Tuning a nanobody against a helix-turn-helix protein

Target, a helix-turn-helix protein from Alphaproteobacteria: MDNEPWQRRAKAAGLSQKMLAEMTGRPVNTISRQIRGEHGAVPLHLIAVITAWELMGEEQRDEWRRLLAREAARQDAAG

Starting nanobody: QVQLQESGGGLVQAGGSLRLSCAASAAIFSSNFMGWYRQAPGKERAAAAAALSESLTVAADSVKGRFTISRDNAKNTVYLQMNSLKPEDTAVYYCAALPLTPVSPFYWGQGTQVTVSS

Predicted complex (target, then binder):
Amino acid sequence: MDNEPWQRRAKAAGLSQKMLAEMTGRPVNTISRQIRGEHGAVPLHLIAVITAWELMGEEQRDEWRRLLAREAARQDAAG
Amino acid sequence: QVQLQESGGGLVQAGGSLRLSCAASAAIFSSNFMGWYRQAPGKERAAAAAALSESLTVAADSVKGRFTISRDNAKNTVYLQMNSLKPEDTAVYYCAALPLTPVSPFYWGQGTQVTVSS
């Protein structure tokens, strides 16, 4: 049995740790530690992203990345 | 701290309907896409439905055609309309706000119980 079930689920869905870092605004090394459960339960925000991503096809996943980029640009322009 | 407030849960007969609401601050609402998650006893919390934008939504296969997520920008509120409810829909339902920018944090509600009796 694998000691890293959420890491395995993310990998199976094609969700890289780099992508998780971009989606959550956290450093990749932090994502790596959290998804492996080094300090107990995997944080709910990672569970939220992974389970939502699992529901999506590739077009929906690409749209999520575009929405992240678009909203970052909008906040920079507004702010 | 709690930045999302769910309401609308309760006990309903199979075949019935409920409408869940999740109120957020304007800042949270404008900077995040919104999702509804559920956790049945002894199960992992999982996404039930999410709105990537006003026109692009996703739902789990088990709820497709029965649950509809929608947004009311004037009230900073997202809704989950739950129709044709089944006993397997029994769970605590959580509203979540997932960031659309890398500087926004994630937010979770405290959850609202939905119980569907046969």

The site is mostly helical, and residues are numbered sequentially along each chain, without an antibody scheme. The nanobody's framework covers the target's Leu44, Ala48 and Thr51, while CDR2 meets its Leu55, Met56 and Glu63. CDR1 touches the target's Trp64, and CDR3 stretches from its His45 and Val49 to Leu67 and Glu71.

Nothing here is measured in a lab: structures and outcomes alike are computed. Every change is in the nanobody, and each mutant is compared with the parent, the best design so far.

First comes Val58→Trp + Phe106→His, and predicted binding deteriorates sharply. In the parent, CDR2's Val58 rests on the target's Leu55 and Met56, and CDR3's Phe106 on its Thr24, His45 and Val49. The mutant has no reliable pose, so crowding at 58 and lost hydrophobic contact at 106 are both only guesses.

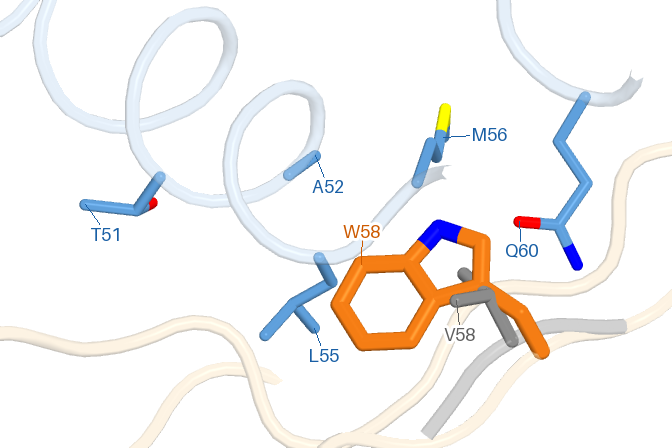
Val58→Trp laid onto the parent's pose near the target's Leu55 and Met56, with the old side chain gray, the new one orange and target residues blue. Only one of the repeated predictions is pictured each time, with dashes for its possible hydrogen bonds; the description keeps to bonds found in a majority of the models.

In the modelled complex, Val58→Tyr + Phe106→Ile binds less favorably than the parent, again without a trustworthy pose. An aromatic ring may be too bulky for valine's place beside the target's Leu55 and Met56, but the two changes cannot be separated.

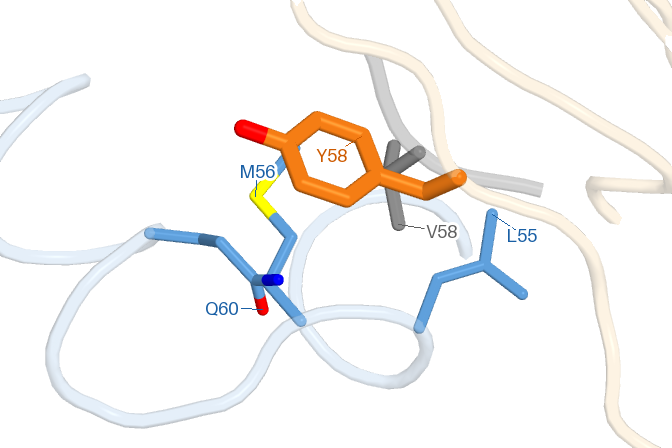
Val58→Tyr beside the target's Leu55, Met56 and Gln60.

Leu52→Asp in CDR2 weakens predicted binding. The leucine lies against the target's Met56 and Trp64. The mutant's pose is uncertain, but a carboxylate probably pays to shed its water there and gains little from such greasy neighbors.

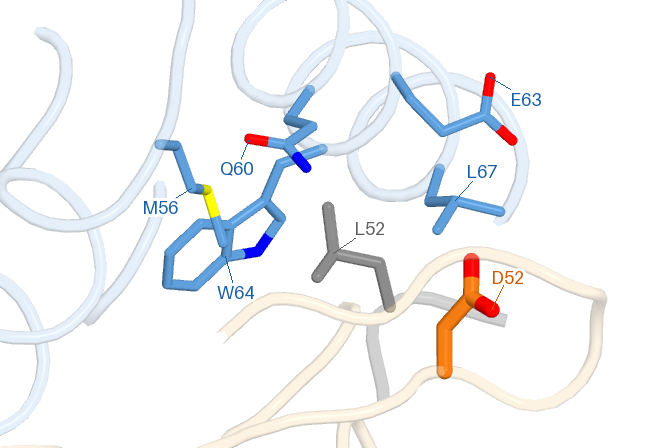
Leu52→Asp among the target's Met56, Glu63 and Trp64.

With the parent as baseline, Phe106→Lys lowers expected affinity and yields no dependable pose. A flexible, charged chain is presumably a poor substitute for the ring covering the target's His45 and Val49.

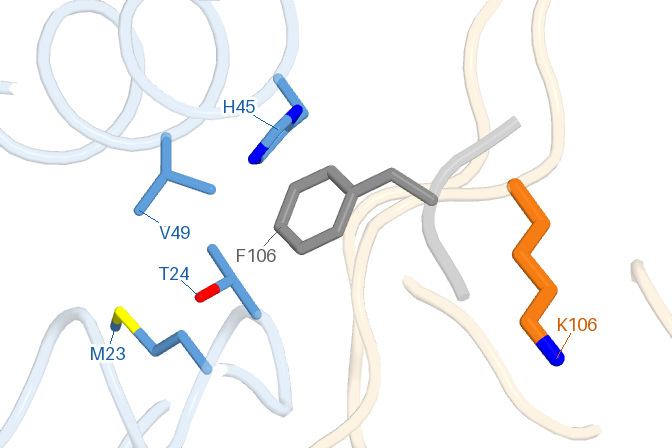
Phe106→Lys near the target's Thr24, His45 and Val49.

Ser31→Gly + Leu52→Tyr pushes predicted binding downward, leaving the pose unresolved. Ser31, in CDR1, has no steady contact to lose. Tyrosine may fit badly by the target's Met56 and Trp64, though glycine could also loosen its loop.

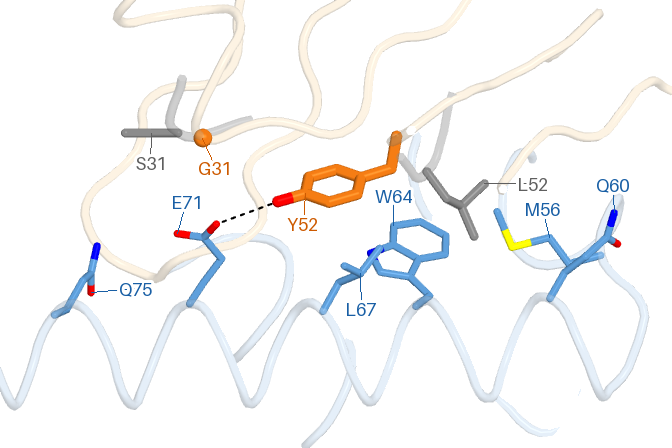
Ser31→Gly + Leu52→Tyr with the target's Met56, Trp64 and Glu71.

For Thr101→Phe, predicted binding stays about the same. This CDR3 position keeps its contact with the target's Glu71 and now reaches Ala72. There seems to be room for a ring, but little reward.

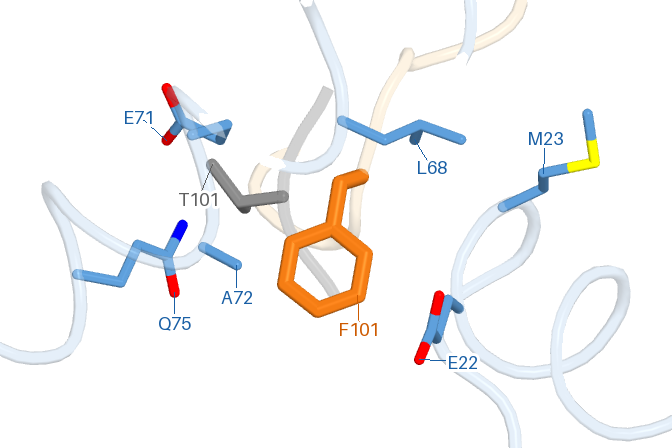
Thr101→Phe beside the target's Glu71, Ala72 and Gln75.

Leu52→Ile + Phe106→Val is modelled to bind about as well as the parent. Ile52 keeps the target's Met56 and trades Trp64 for Gln60 and Glu63, while Val106 keeps His45 and swaps Thr24 and Val49 for Ala48. Both side chains remain hydrophobic, which may explain the tolerance.

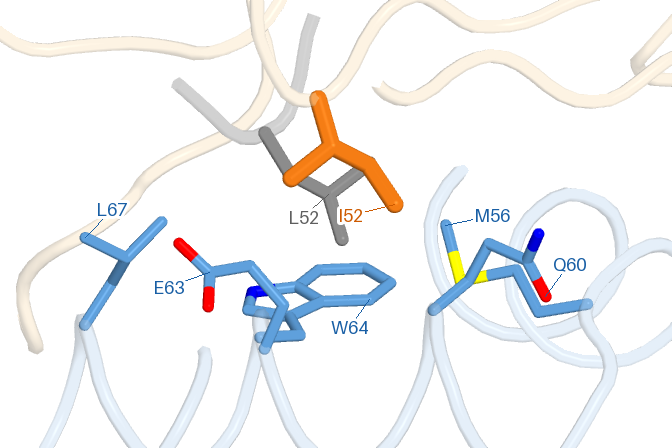
Leu52→Ile among the target's Met56, Gln60, Glu63 and Trp64.

Val58→Gly + Phe106→Trp leaves predicted binding roughly as it is. Glycine only grazes the target's Leu55 and Gln60, while tryptophan covers its His45, Ala48 and Val49. The nanobody also gains hydrogen bonds from Glu44 to the target's Trp6 and from Thr57's backbone to its Gln60, so gains may be offsetting losses.

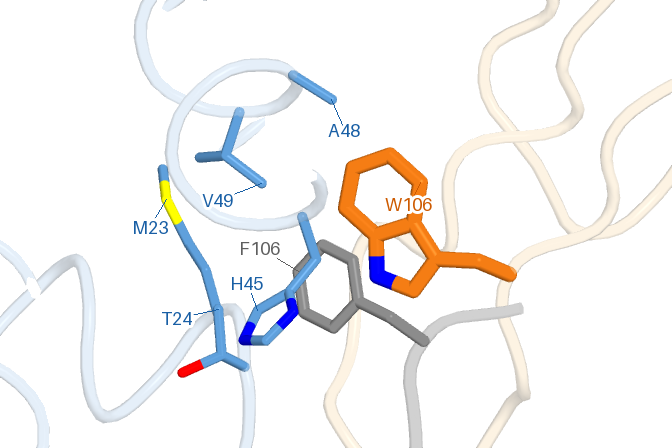
Phe106→Trp with the target's His45, Ala48 and Val49.

Ser31→Tyr + Ser53→Thr keeps expected affinity near baseline. Neither serine has a steady partner. Tyr31 now brushes the target's Glu71 and Arg74, and Thr53 meets its Leu67, but contacts with the target's Ala52 and Trp64 slip elsewhere.

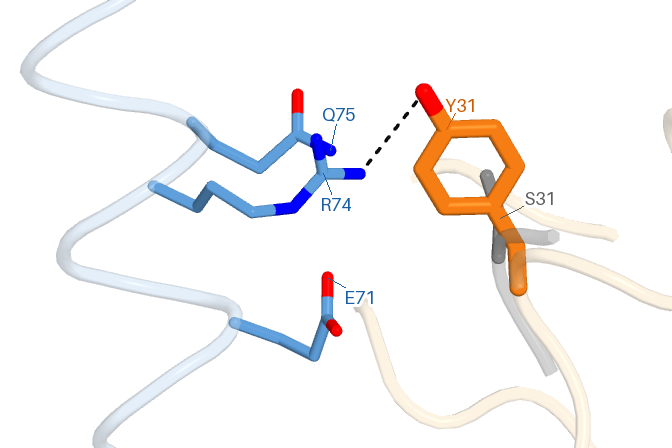
Ser31→Tyr near the target's Glu71, Arg74 and Gln75.

Phe33→Ser + Val103→Tyr hardly moves predicted binding. Position 33, in CDR1, nearly lets go of the target's Trp64, while position 103 goes from skimming its Gln75 to resting on Gly25. Either the ring at 33 is dispensable or the tyrosine compensates.

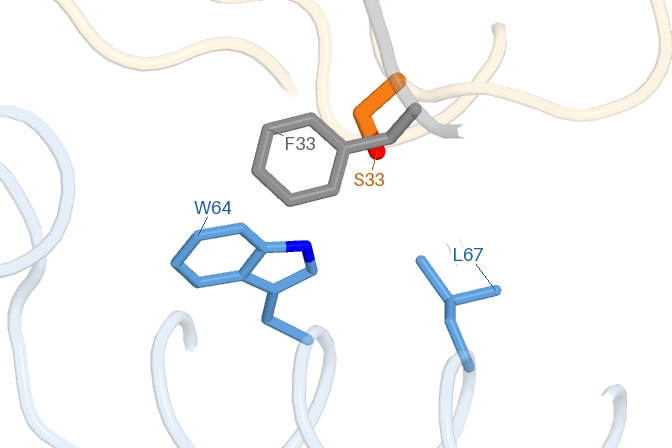
Phe33→Ser beside the target's Trp64 and Leu67.

With Leu100→Glu, predicted binding deteriorates and no clear pose emerges. The CDR3 leucine lies against the target's Leu67 and Glu71. Glutamate would give up hydrophobic contact and bring like charges together, either of which could hurt.

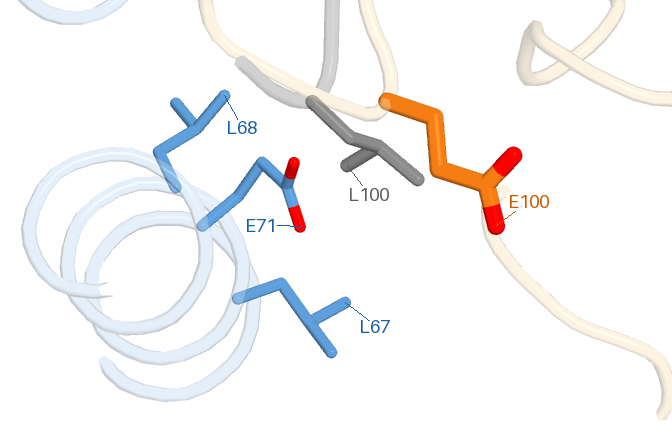
Leu100→Glu near the target's Leu67, Leu68 and Glu71.

In the modelled complex, Ala50→Ile + Thr101→Asn binds more favorably and becomes the parent. Ala50, in CDR2, has no steady contact, whereas isoleucine reaches the target's Ala52 and Met56, plausibly filling a hydrophobic gap. Asn101 hydrogen-bonds to the target's Gln75, where threonine simply leaned on Glu71. Either change could be responsible.

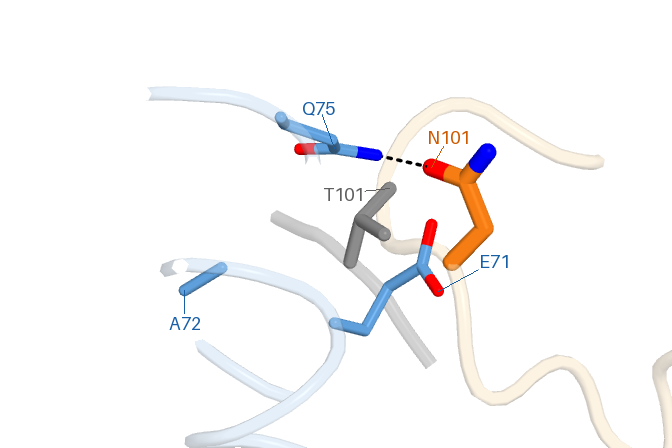
Thr101→Asn with the target's Glu71, Ala72 and Gln75.

Phe29→Ser + Phe106→Tyr strengthens predicted binding, and both changes carry forward. Position 29, in CDR1, has no steady contact before or after. Tyr106 keeps the target's His45 and Val49 but leaves Ala48. Meanwhile the nanobody's Leu100 gains the target's Leu68 and Glu71, and Asn101 loses its hydrogen bond. CDR3 may be settling differently, though neither change can claim the credit.

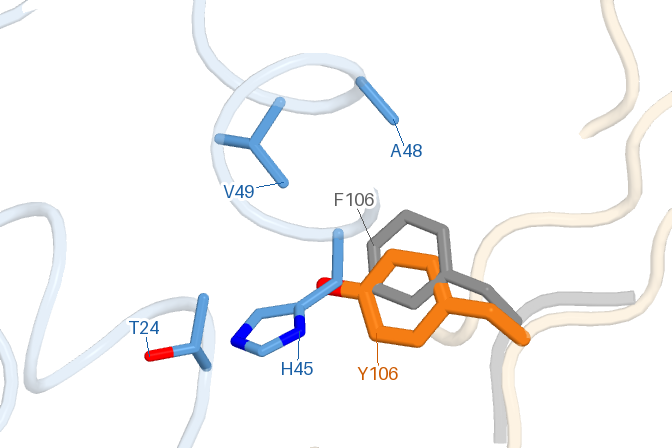
Phe106→Tyr among the target's Thr24, His45, Ala48 and Val49.

Against this parent, Tyr106→His lowers expected affinity greatly. Histidine holds the target's His45 but loses Val49, and the nanobody's Ile50 and Leu52 shed contacts too. Since valine is tolerated at 106 in an earlier pair, histidine's polarity is a likelier problem than its size alone.

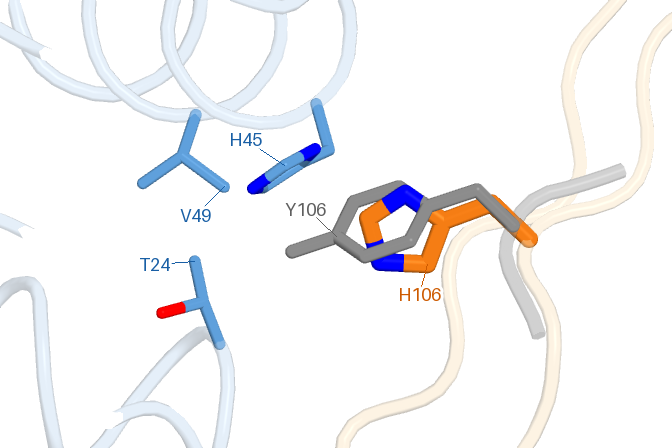
Tyr106→His near the target's Thr24, His45 and Val49.

Phe33→Leu pushes predicted binding upward, giving a new parent. Leucine still touches the target's Trp64, and the nanobody's Leu98 shifts from the target's Ala48 onto that same tryptophan. The smaller side chain may let the two leucines share its ring.

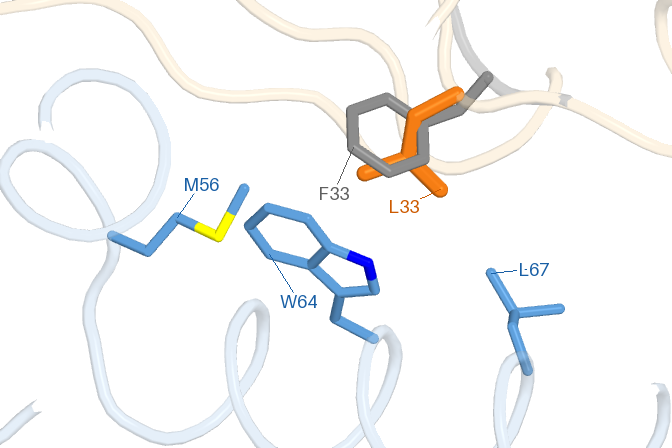
Phe33→Leu with the target's Met56, Trp64 and Leu67.

For Leu100→Val, predicted binding deteriorates steeply. Leucine spans the target's Leu67, Leu68 and Glu71, but valine reaches only Leu67, and neighboring Asn101 loses the target's Gln75. This position appears to need reach as well as hydrophobicity.

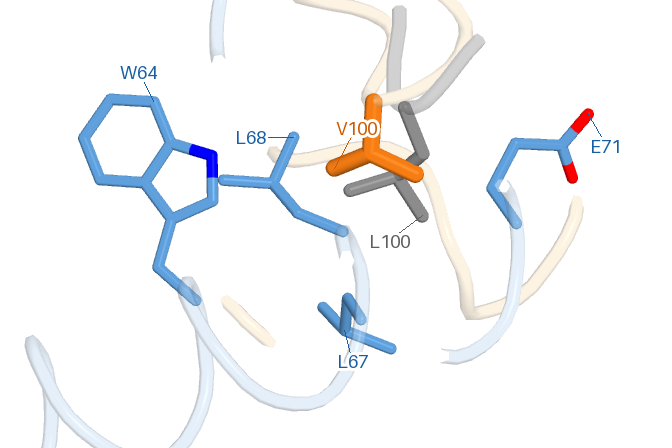
Leu100→Val beside the target's Leu67, Leu68 and Glu71.

Val58→Gly, on its own, is modelled to bind far less favorably than the parent. Valine contacts the target's Leu55, Met56 and Gln60, whereas glycine loses Met56 and only skims the others. The backbone hydrogen bond from the nanobody's Thr57 to Gln60 reappears, but apparently cannot compensate. The earlier tolerance of glycine may reflect the accompanying Trp106 or the different parent.

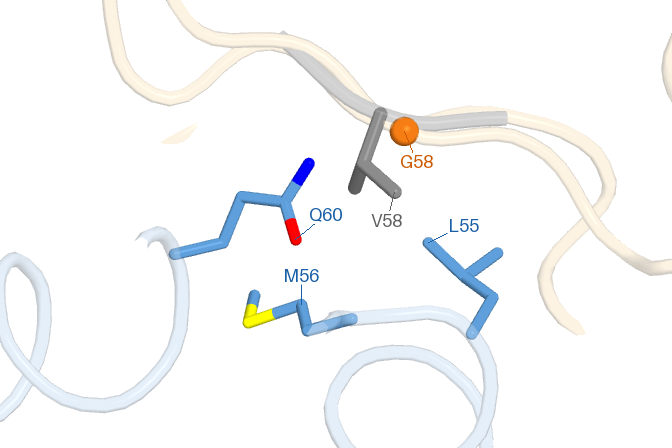
Val58→Gly near the target's Leu55, Met56 and Gln60.

Asn101→Ser + Pro102→Asp weakens predicted binding by a wide margin. Position 101 leaves the target's Glu71 and Gln75 for a glancing touch on Thr24. Position 102 trades the target's Thr24 and Gly25 for a salt bridge with Arg26. That attractive pairing may cost CDR3 its shape, as proline's stiffness is gone, but the changes are not tested apart.

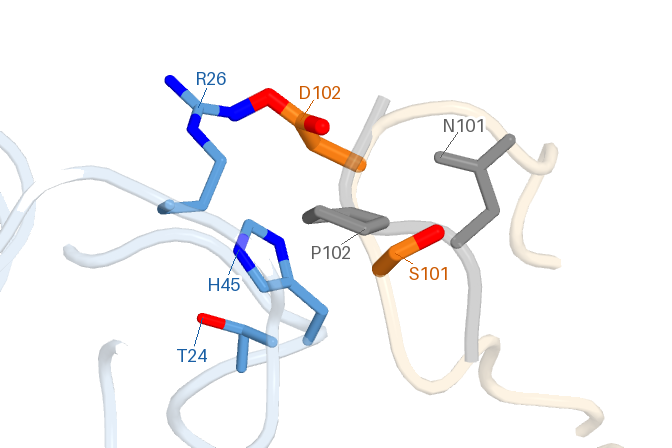
Asn101→Ser + Pro102→Asp, with the parent laid onto the new pose near the target's Thr24, Arg26 and His45.

The best design therefore carries Phe29→Ser + Phe33→Leu + Ala50→Ile + Thr101→Asn + Phe106→Tyr. It has a confidently modelled interface and is predicted to bind far better than the start.

Final nanobody: QVQLQESGGGLVQAGGSLRLSCAASAAISSSNLMGWYRQAPGKERAAAAIALSESLTVAADSVKGRFTISRDNAKNTVYLQMNSLKPEDTAVYYCAALPLNPVSPYYWGQGTQVTVSS

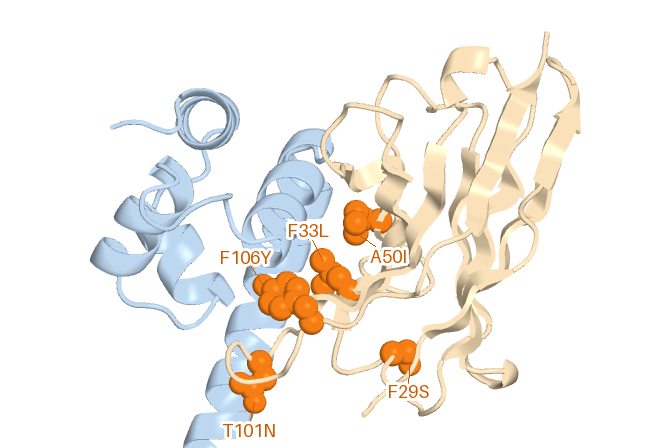
The whole final complex, with the target pale blue, the nanobody pale orange and side chains that differ from the start as orange spheres.

The predictions favor well-fitted hydrophobic side chains along this target's helices. The nanobody's framework supplies a base that these mutants leave untested: Tyr37 hydrogen-bonds to the backbone of the target's Ala48, Ala47's backbone bonds to its Thr51, and Arg45 and Trp108 cover its Leu44. Around the target's Met56, the favored set is aliphatic, with the nanobody's Ile50, Leu52 and Val58. The target's Trp64 is best served by leucine at 33 alongside Leu98, and its Leu67 and Leu68 by a full-length leucine at 100. Over the target's His45 and Val49, position 106 favors a largely hydrophobic side chain, with tyrosine in the best design. Position 101 is more permissive, and the best design keeps asparagine there, followed by proline.

The predictions argue against acids at 52 and 100, lysine or histidine at 106, and trimming 58 or 100 alone. Aromatics at 52 and 58 also look unpromising, though they appear only in pairs. A new salt bridge or hydrogen bond is no guarantee of better predicted binding when close-fitting contacts are lost along the way.